# Reading a nanobody interface on a RidA family protein

A glutamate projects from a helix of the target, a RidA family protein from Bacteroidota, amid a mix of charged and hydrophobic side chains. The binder facing it is a nanobody.

Target sequence: MESTSNYENRIGFSRAVRVRDIIAVSGTAPLLPNGKTASPGDAYAQTLRCFEIMADAVKDVGGDIADTVRTRIYLRQREDWTDAARAHAEFFMDVKPACTFVVVKGFIQDEWLVETELDCIVSEHQALL

Starting nanobody: EVQLVESGGGLVQAGGSLRLSCVASGITLSEFLNAWYRQPPGNERDWVATILTRRTLYADSVKGRFTVSRDNAKNTLYLQMNSLEPEDTATYYCWDGVHSIWGQGTLVTVSS

Numbering runs sequentially along each chain, without an antibody scheme. Every structure, gain and loss here is computed rather than measured. Each trial makes replacements in the incumbent, the best design so far, and is compared with it.

## Trial 1: L33F

Binder L33, in CDR1, packs against target A45. Does L33F cost any predicted binding?

Yes, a great deal, and the incumbent stays. The variant cannot be placed reliably on the target. A rigid phenyl ring may be too bulky so close to the helix.

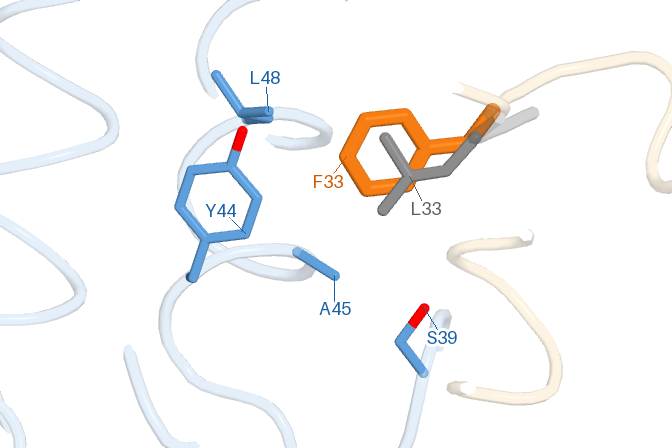
L33F near target Y44, A45 and L48, with the old side chain gray, the new one orange and target residues blue. In every panel, a dashed line is a polar contact in that particular model; a bond that most other predictions lack is treated as absent in the text.

## Trial 2: G97T

Binder G97, in CDR3, grazes target S39 and D42. How would you describe the impact of G97T on predicted binding?

Strongly negative, so it is dropped. No dependable pose emerges. Threonine may crowd the site or resist a backbone shape that glycine adopts easily.

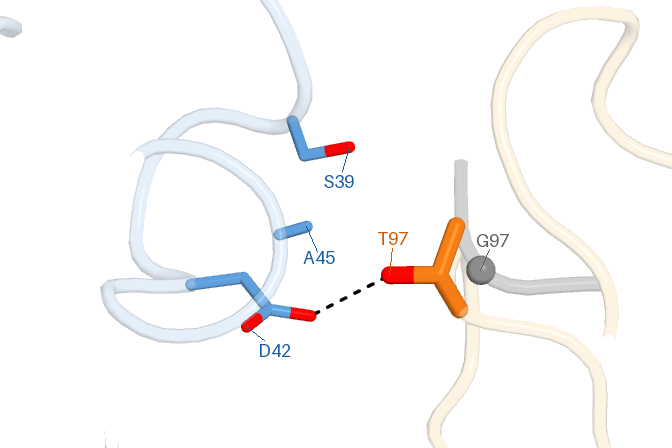
G97T near target S39, D42 and A45.

## Trial 3: L57H

Binder L57, in CDR2, rests on target F91. If we introduce L57H, should we expect the binder to improve?

No, expect a steep decline, leaving the incumbent in place. The binding mode becomes uncertain. Polar histidine is probably a poorer partner than leucine for this hydrophobic ring.

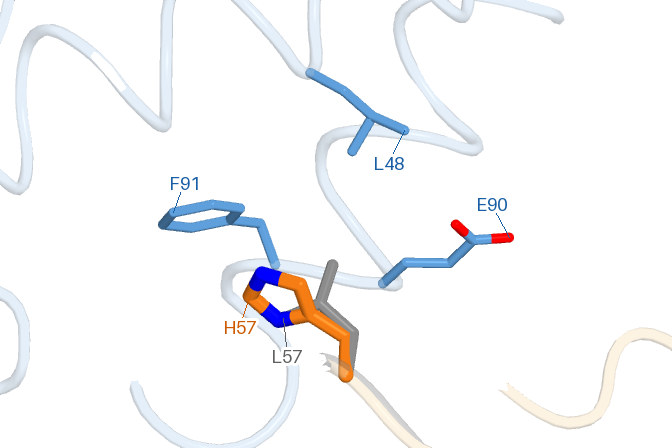
L57H, laid onto the earlier pose, near target L48, E90 and F91.

## Trial 4: F32Q+L57Y

Binder F32, in CDR1, packs against target L32, A38, A45 and R49, while binder L57 meets target F91. Could F32Q+L57Y boost affinity?

No, predicted affinity falls sharply, and neither replacement is kept. With no trustworthy pose, the blame cannot be divided. Glutamine gives up an aromatic surface, while tyrosine may be too large at 57.

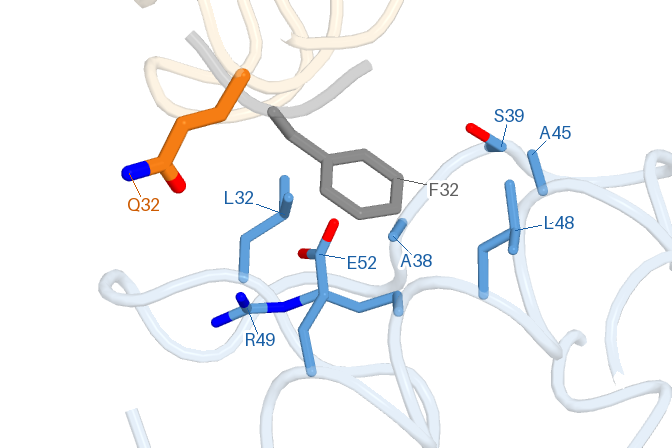
F32Q near target L32, A38, A45 and R49.

## Trial 5: R54M

Binder R54, in CDR2, forms a salt bridge with target D56, and its backbone hydrogen-bonds to target E52. Assume R54M is introduced. Is binding predicted to drop?

Yes, it is predicted to drop, so arginine stays. The variant's placement is unresolved. Methionine is long and flexible but uncharged, making the lost salt bridge the likely cause.

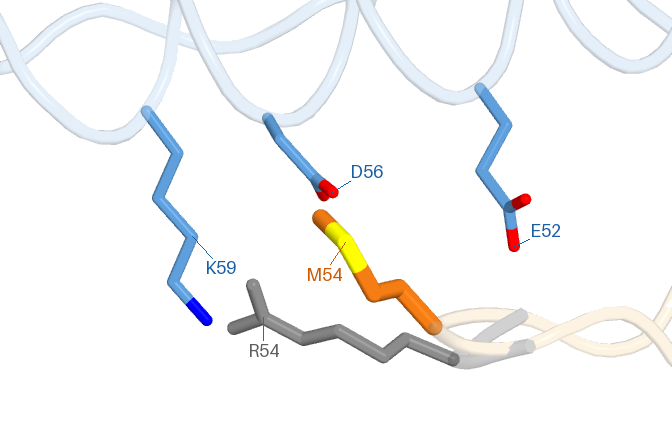
R54M, laid onto the earlier pose, near target E52, D56 and K59.

## Trial 6: F32L+G97D

Binder F32 covers the patch around target A38 and A45, and binder G97 skims target S39 and D42. Weaker or stronger: the binder with F32L+G97D?

Much weaker in the prediction, and the pair is discarded. No convincing complex forms. Leucine offers less surface, and aspartate could repel target D42, but either replacement might be responsible.

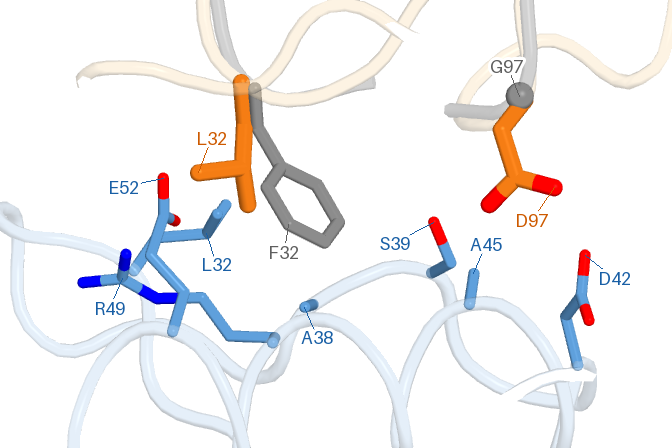
F32L+G97D, laid onto the earlier pose, near target A38, S39, D42 and A45.

## Trial 7: L52G+T53S

In CDR2, binder L52 packs against target L48 and E52, while binder T53 hydrogen-bonds to that glutamate through both backbone and side chain. Does L52G+T53S cost any predicted binding?

Yes, the loss is large, and the incumbent holds. The pose is uncertain. Serine retains a hydroxyl whereas glycine removes a whole side chain, so lost packing is a plausible, though unisolated, cause.

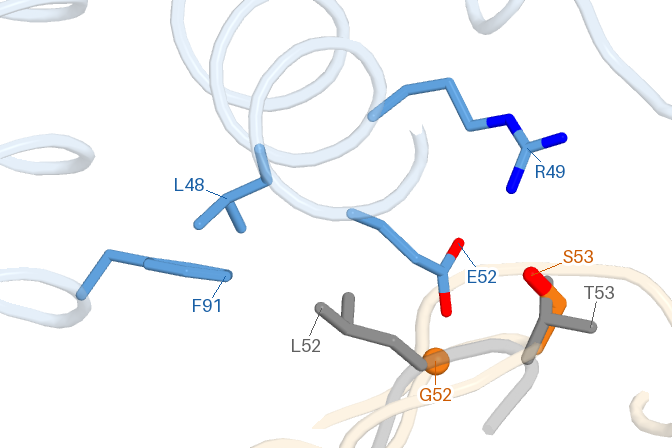
L52G+T53S, laid onto the earlier pose, near target L48, R49 and E52.

## Trial 8: L33H

Binder L33 sits against the methyl group of target A45. How would you describe the impact of L33H on predicted binding?

Heavily negative, so leucine remains. The variant finds no reliable placement. Together with the phenylalanine result, this suggests that flat rings suit the spot less well than a branched aliphatic chain.

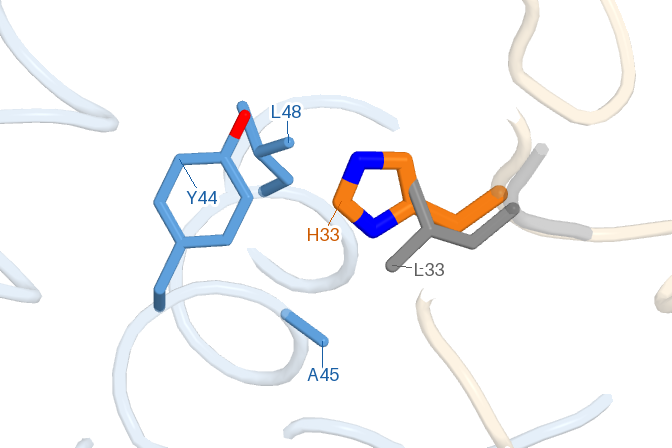
L33H near target Y44, A45 and L48.

## Trial 9: V98E

Binder V98, in CDR3, only brushes target S39. If we introduce V98E, should we expect the binder to improve?

Yes, improvement is expected, and this variant becomes the incumbent. Binder E98 makes the same marginal contact, so the contacts do not explain the gain.

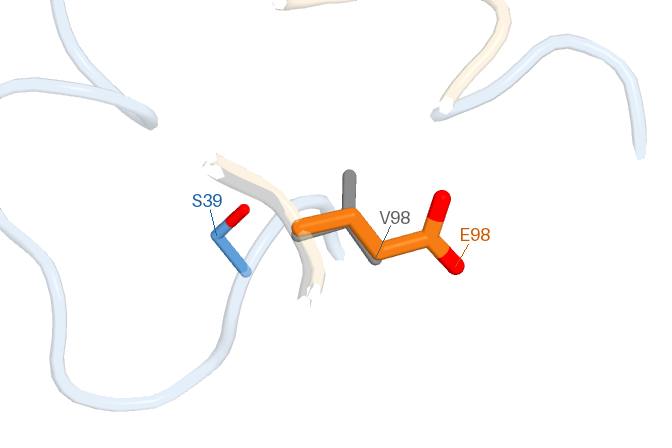
V98E beside target S39.

## Trial 10: E98R

Binder E98 lies just within reach of target S39. Could E98R boost affinity?

No, predicted affinity drops steeply, and glutamate is retained. The binding mode is no longer well defined. With glutamate ahead of valine and arginine far behind glutamate, charge may matter here, although no charged partner is evident.

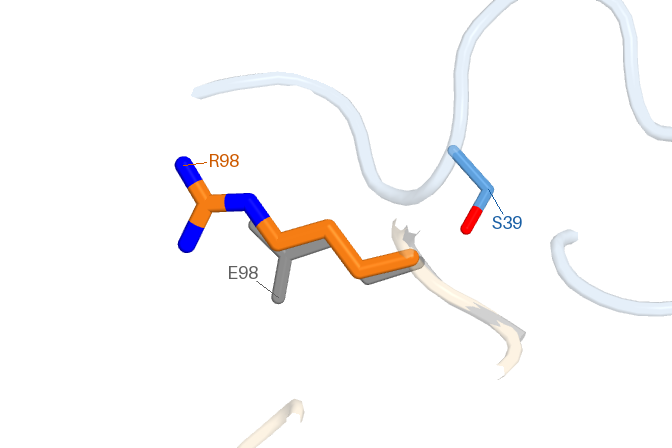
E98R, laid onto the earlier pose, beside target S39.

## Trial 11: R55Y

In the incumbent, CDR2 residue R55 packs against target A55 and F91 and forms a salt bridge with target D56. Assume R55Y is introduced. Is binding predicted to drop?

No, it is predicted to rise greatly, and R55Y joins V98E in the incumbent. Binder Y55 packs against target E52, A55 and D56, hydrogen-bonding to both the backbone and side chain of D56. A ring lying along the helix, secured by these bonds, apparently outweighs the lost salt bridge and F91 contact.

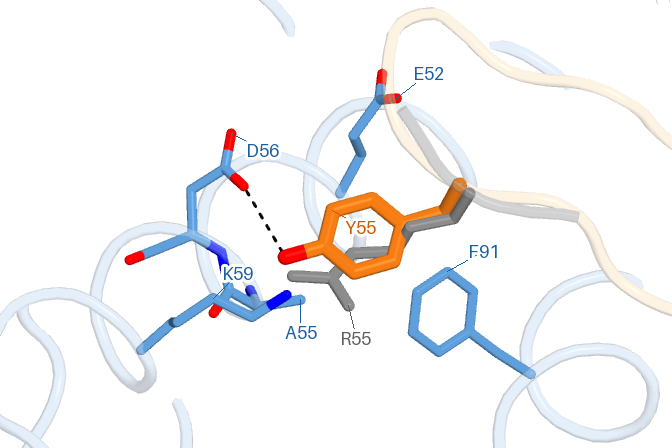
R55Y near target E52, A55, D56 and F91.

## Trial 12: F32M+L52N

Binder F32 now touches target L32, A38, A45, L48 and R49, and binder L52 leans on target L48 and E52. Weaker or stronger: the binder with F32M+L52N?

Far weaker by prediction, so the incumbent is unchanged. No credible pose results. Losing the ring at 32, adding polarity at 52, or both could disrupt the packing around target L48.

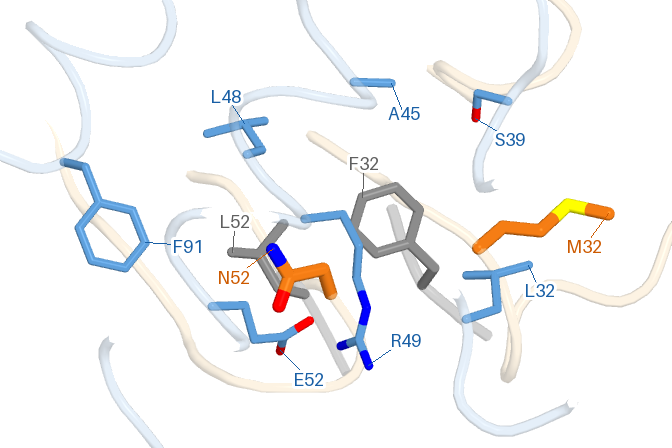
F32M+L52N near target L32, A45, L48, R49 and E52.

## Trial 13: T53N

Binder T53 engages target E52 through backbone and side-chain hydrogen bonds. Does T53N cost any predicted binding?

Yes, a large amount, and it is set aside. Binder N53 packs against target E52 and hydrogen-bonds to it, but the backbone bond disappears. Binder F32 also loses its packing on target A45, and binder Y55 its packing on target D56. Asparagine may shift the loop and unsettle its neighbors.

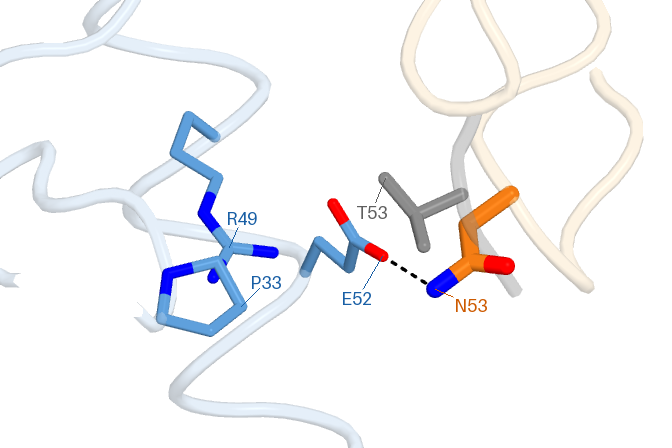
T53N near target P33, R49 and E52.

## Trial 14: L33H

In an incumbent that now carries V98E+R55Y, binder L33 packs against target A45 and L48. How would you describe the impact of L33H on predicted binding this time?

Negative, though less severely than before, and leucine stays. Binder H33 touches target Y44 and A45 but leaves L48, while binder W95 in CDR3 loses its packing on Y44. The ring seems to gain one contact at the expense of better ones.

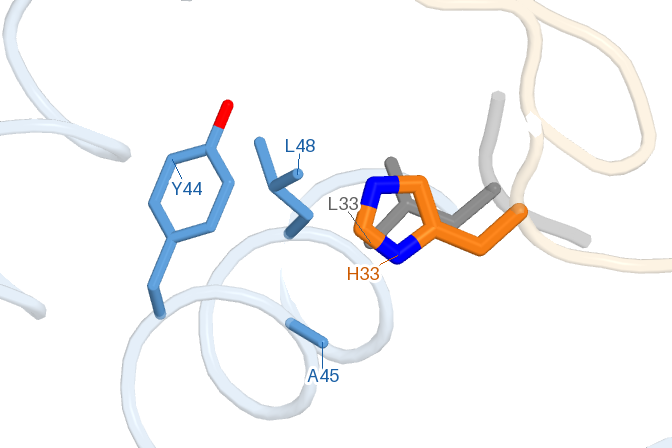
L33H near target Y44, A45 and L48.

## Trial 15: F32Y+T53L

Binder F32 spans target L32, A38, A45, L48 and R49, while binder T53 hydrogen-bonds to target E52. If we introduce F32Y+T53L, should we expect the binder to improve?

Yes, a gain is expected, and both replacements enter the incumbent. Binder Y32 keeps target L32 and A38, gives up the helix contacts, and hydrogen-bonds to the backbone and side chain of target S39. Binder L53 preserves the backbone bond to target E52 and adds packing on target P33. Either new grip on the target's loop could help, since neither is tested alone.

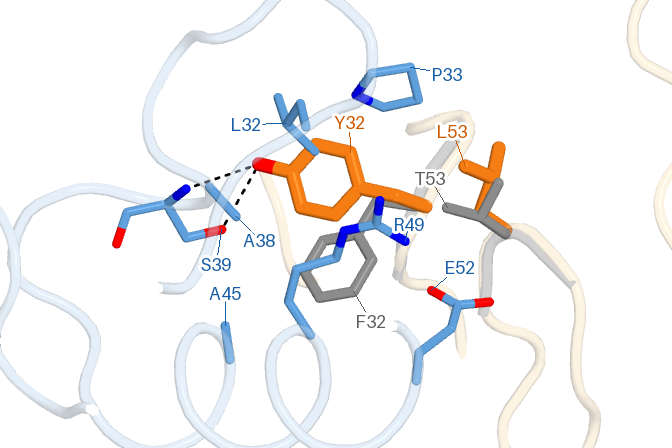
F32Y+T53L near target L32, P33, A38, S39 and E52.

## What this target wants from a binder

The best design carries F32Y+T53L+R55Y+V98E. It is predicted to bind far better than the start, with a confidently modelled interface.

Final nanobody: EVQLVESGGGLVQAGGSLRLSCVASGITLSEYLNAWYRQPPGNERDWVATILLRYTLYADSVKGRFTVSRDNAKNTLYLQMNSLEPEDTATYYCWDGEHSIWGQGTLVTVSS

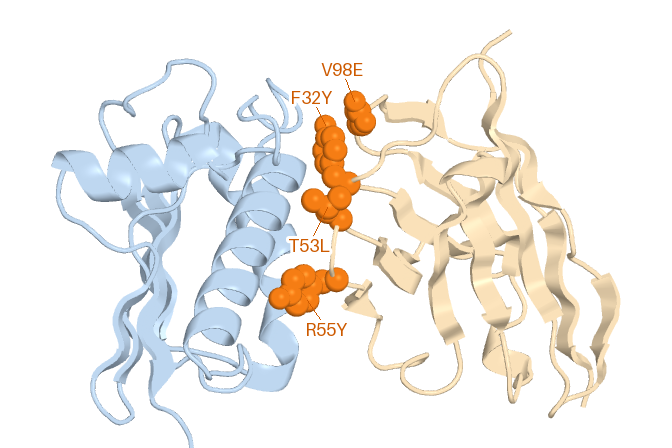
The final complex, with the target pale blue, the binder pale orange and side chains that differ from the start as orange spheres.

In CDR2, the predictions favor backbone hydrogen bonds to target E52, a positive charge at binder 54 for target D56, and tyrosine at 55 lying along the same helix. They favor leucine at binder 52 against target L48 and at 57 against target F91. Leucine at binder 53 reaches target P33, though its support comes only alongside tyrosine at 32.

In CDR1, they favor an aromatic ring at binder 32 against target L32 and A38, and leucine at 33 against target A45. In CDR3, they favor glycine at 97 and glutamate at 98. Binder Y37, W47, K63 and W95 contact target R86, E90, D94 and Y44 respectively, but remain untested, as does the like-charge pairing of binder D60 with target D94.

The predictions argue against rings at binder 33, asparagine at 53, methionine at 54, histidine at 57, threonine at 97 and arginine at 98. Removing the ring at 32 or the leucine at 52 also looks risky, although that evidence comes entirely from paired replacements.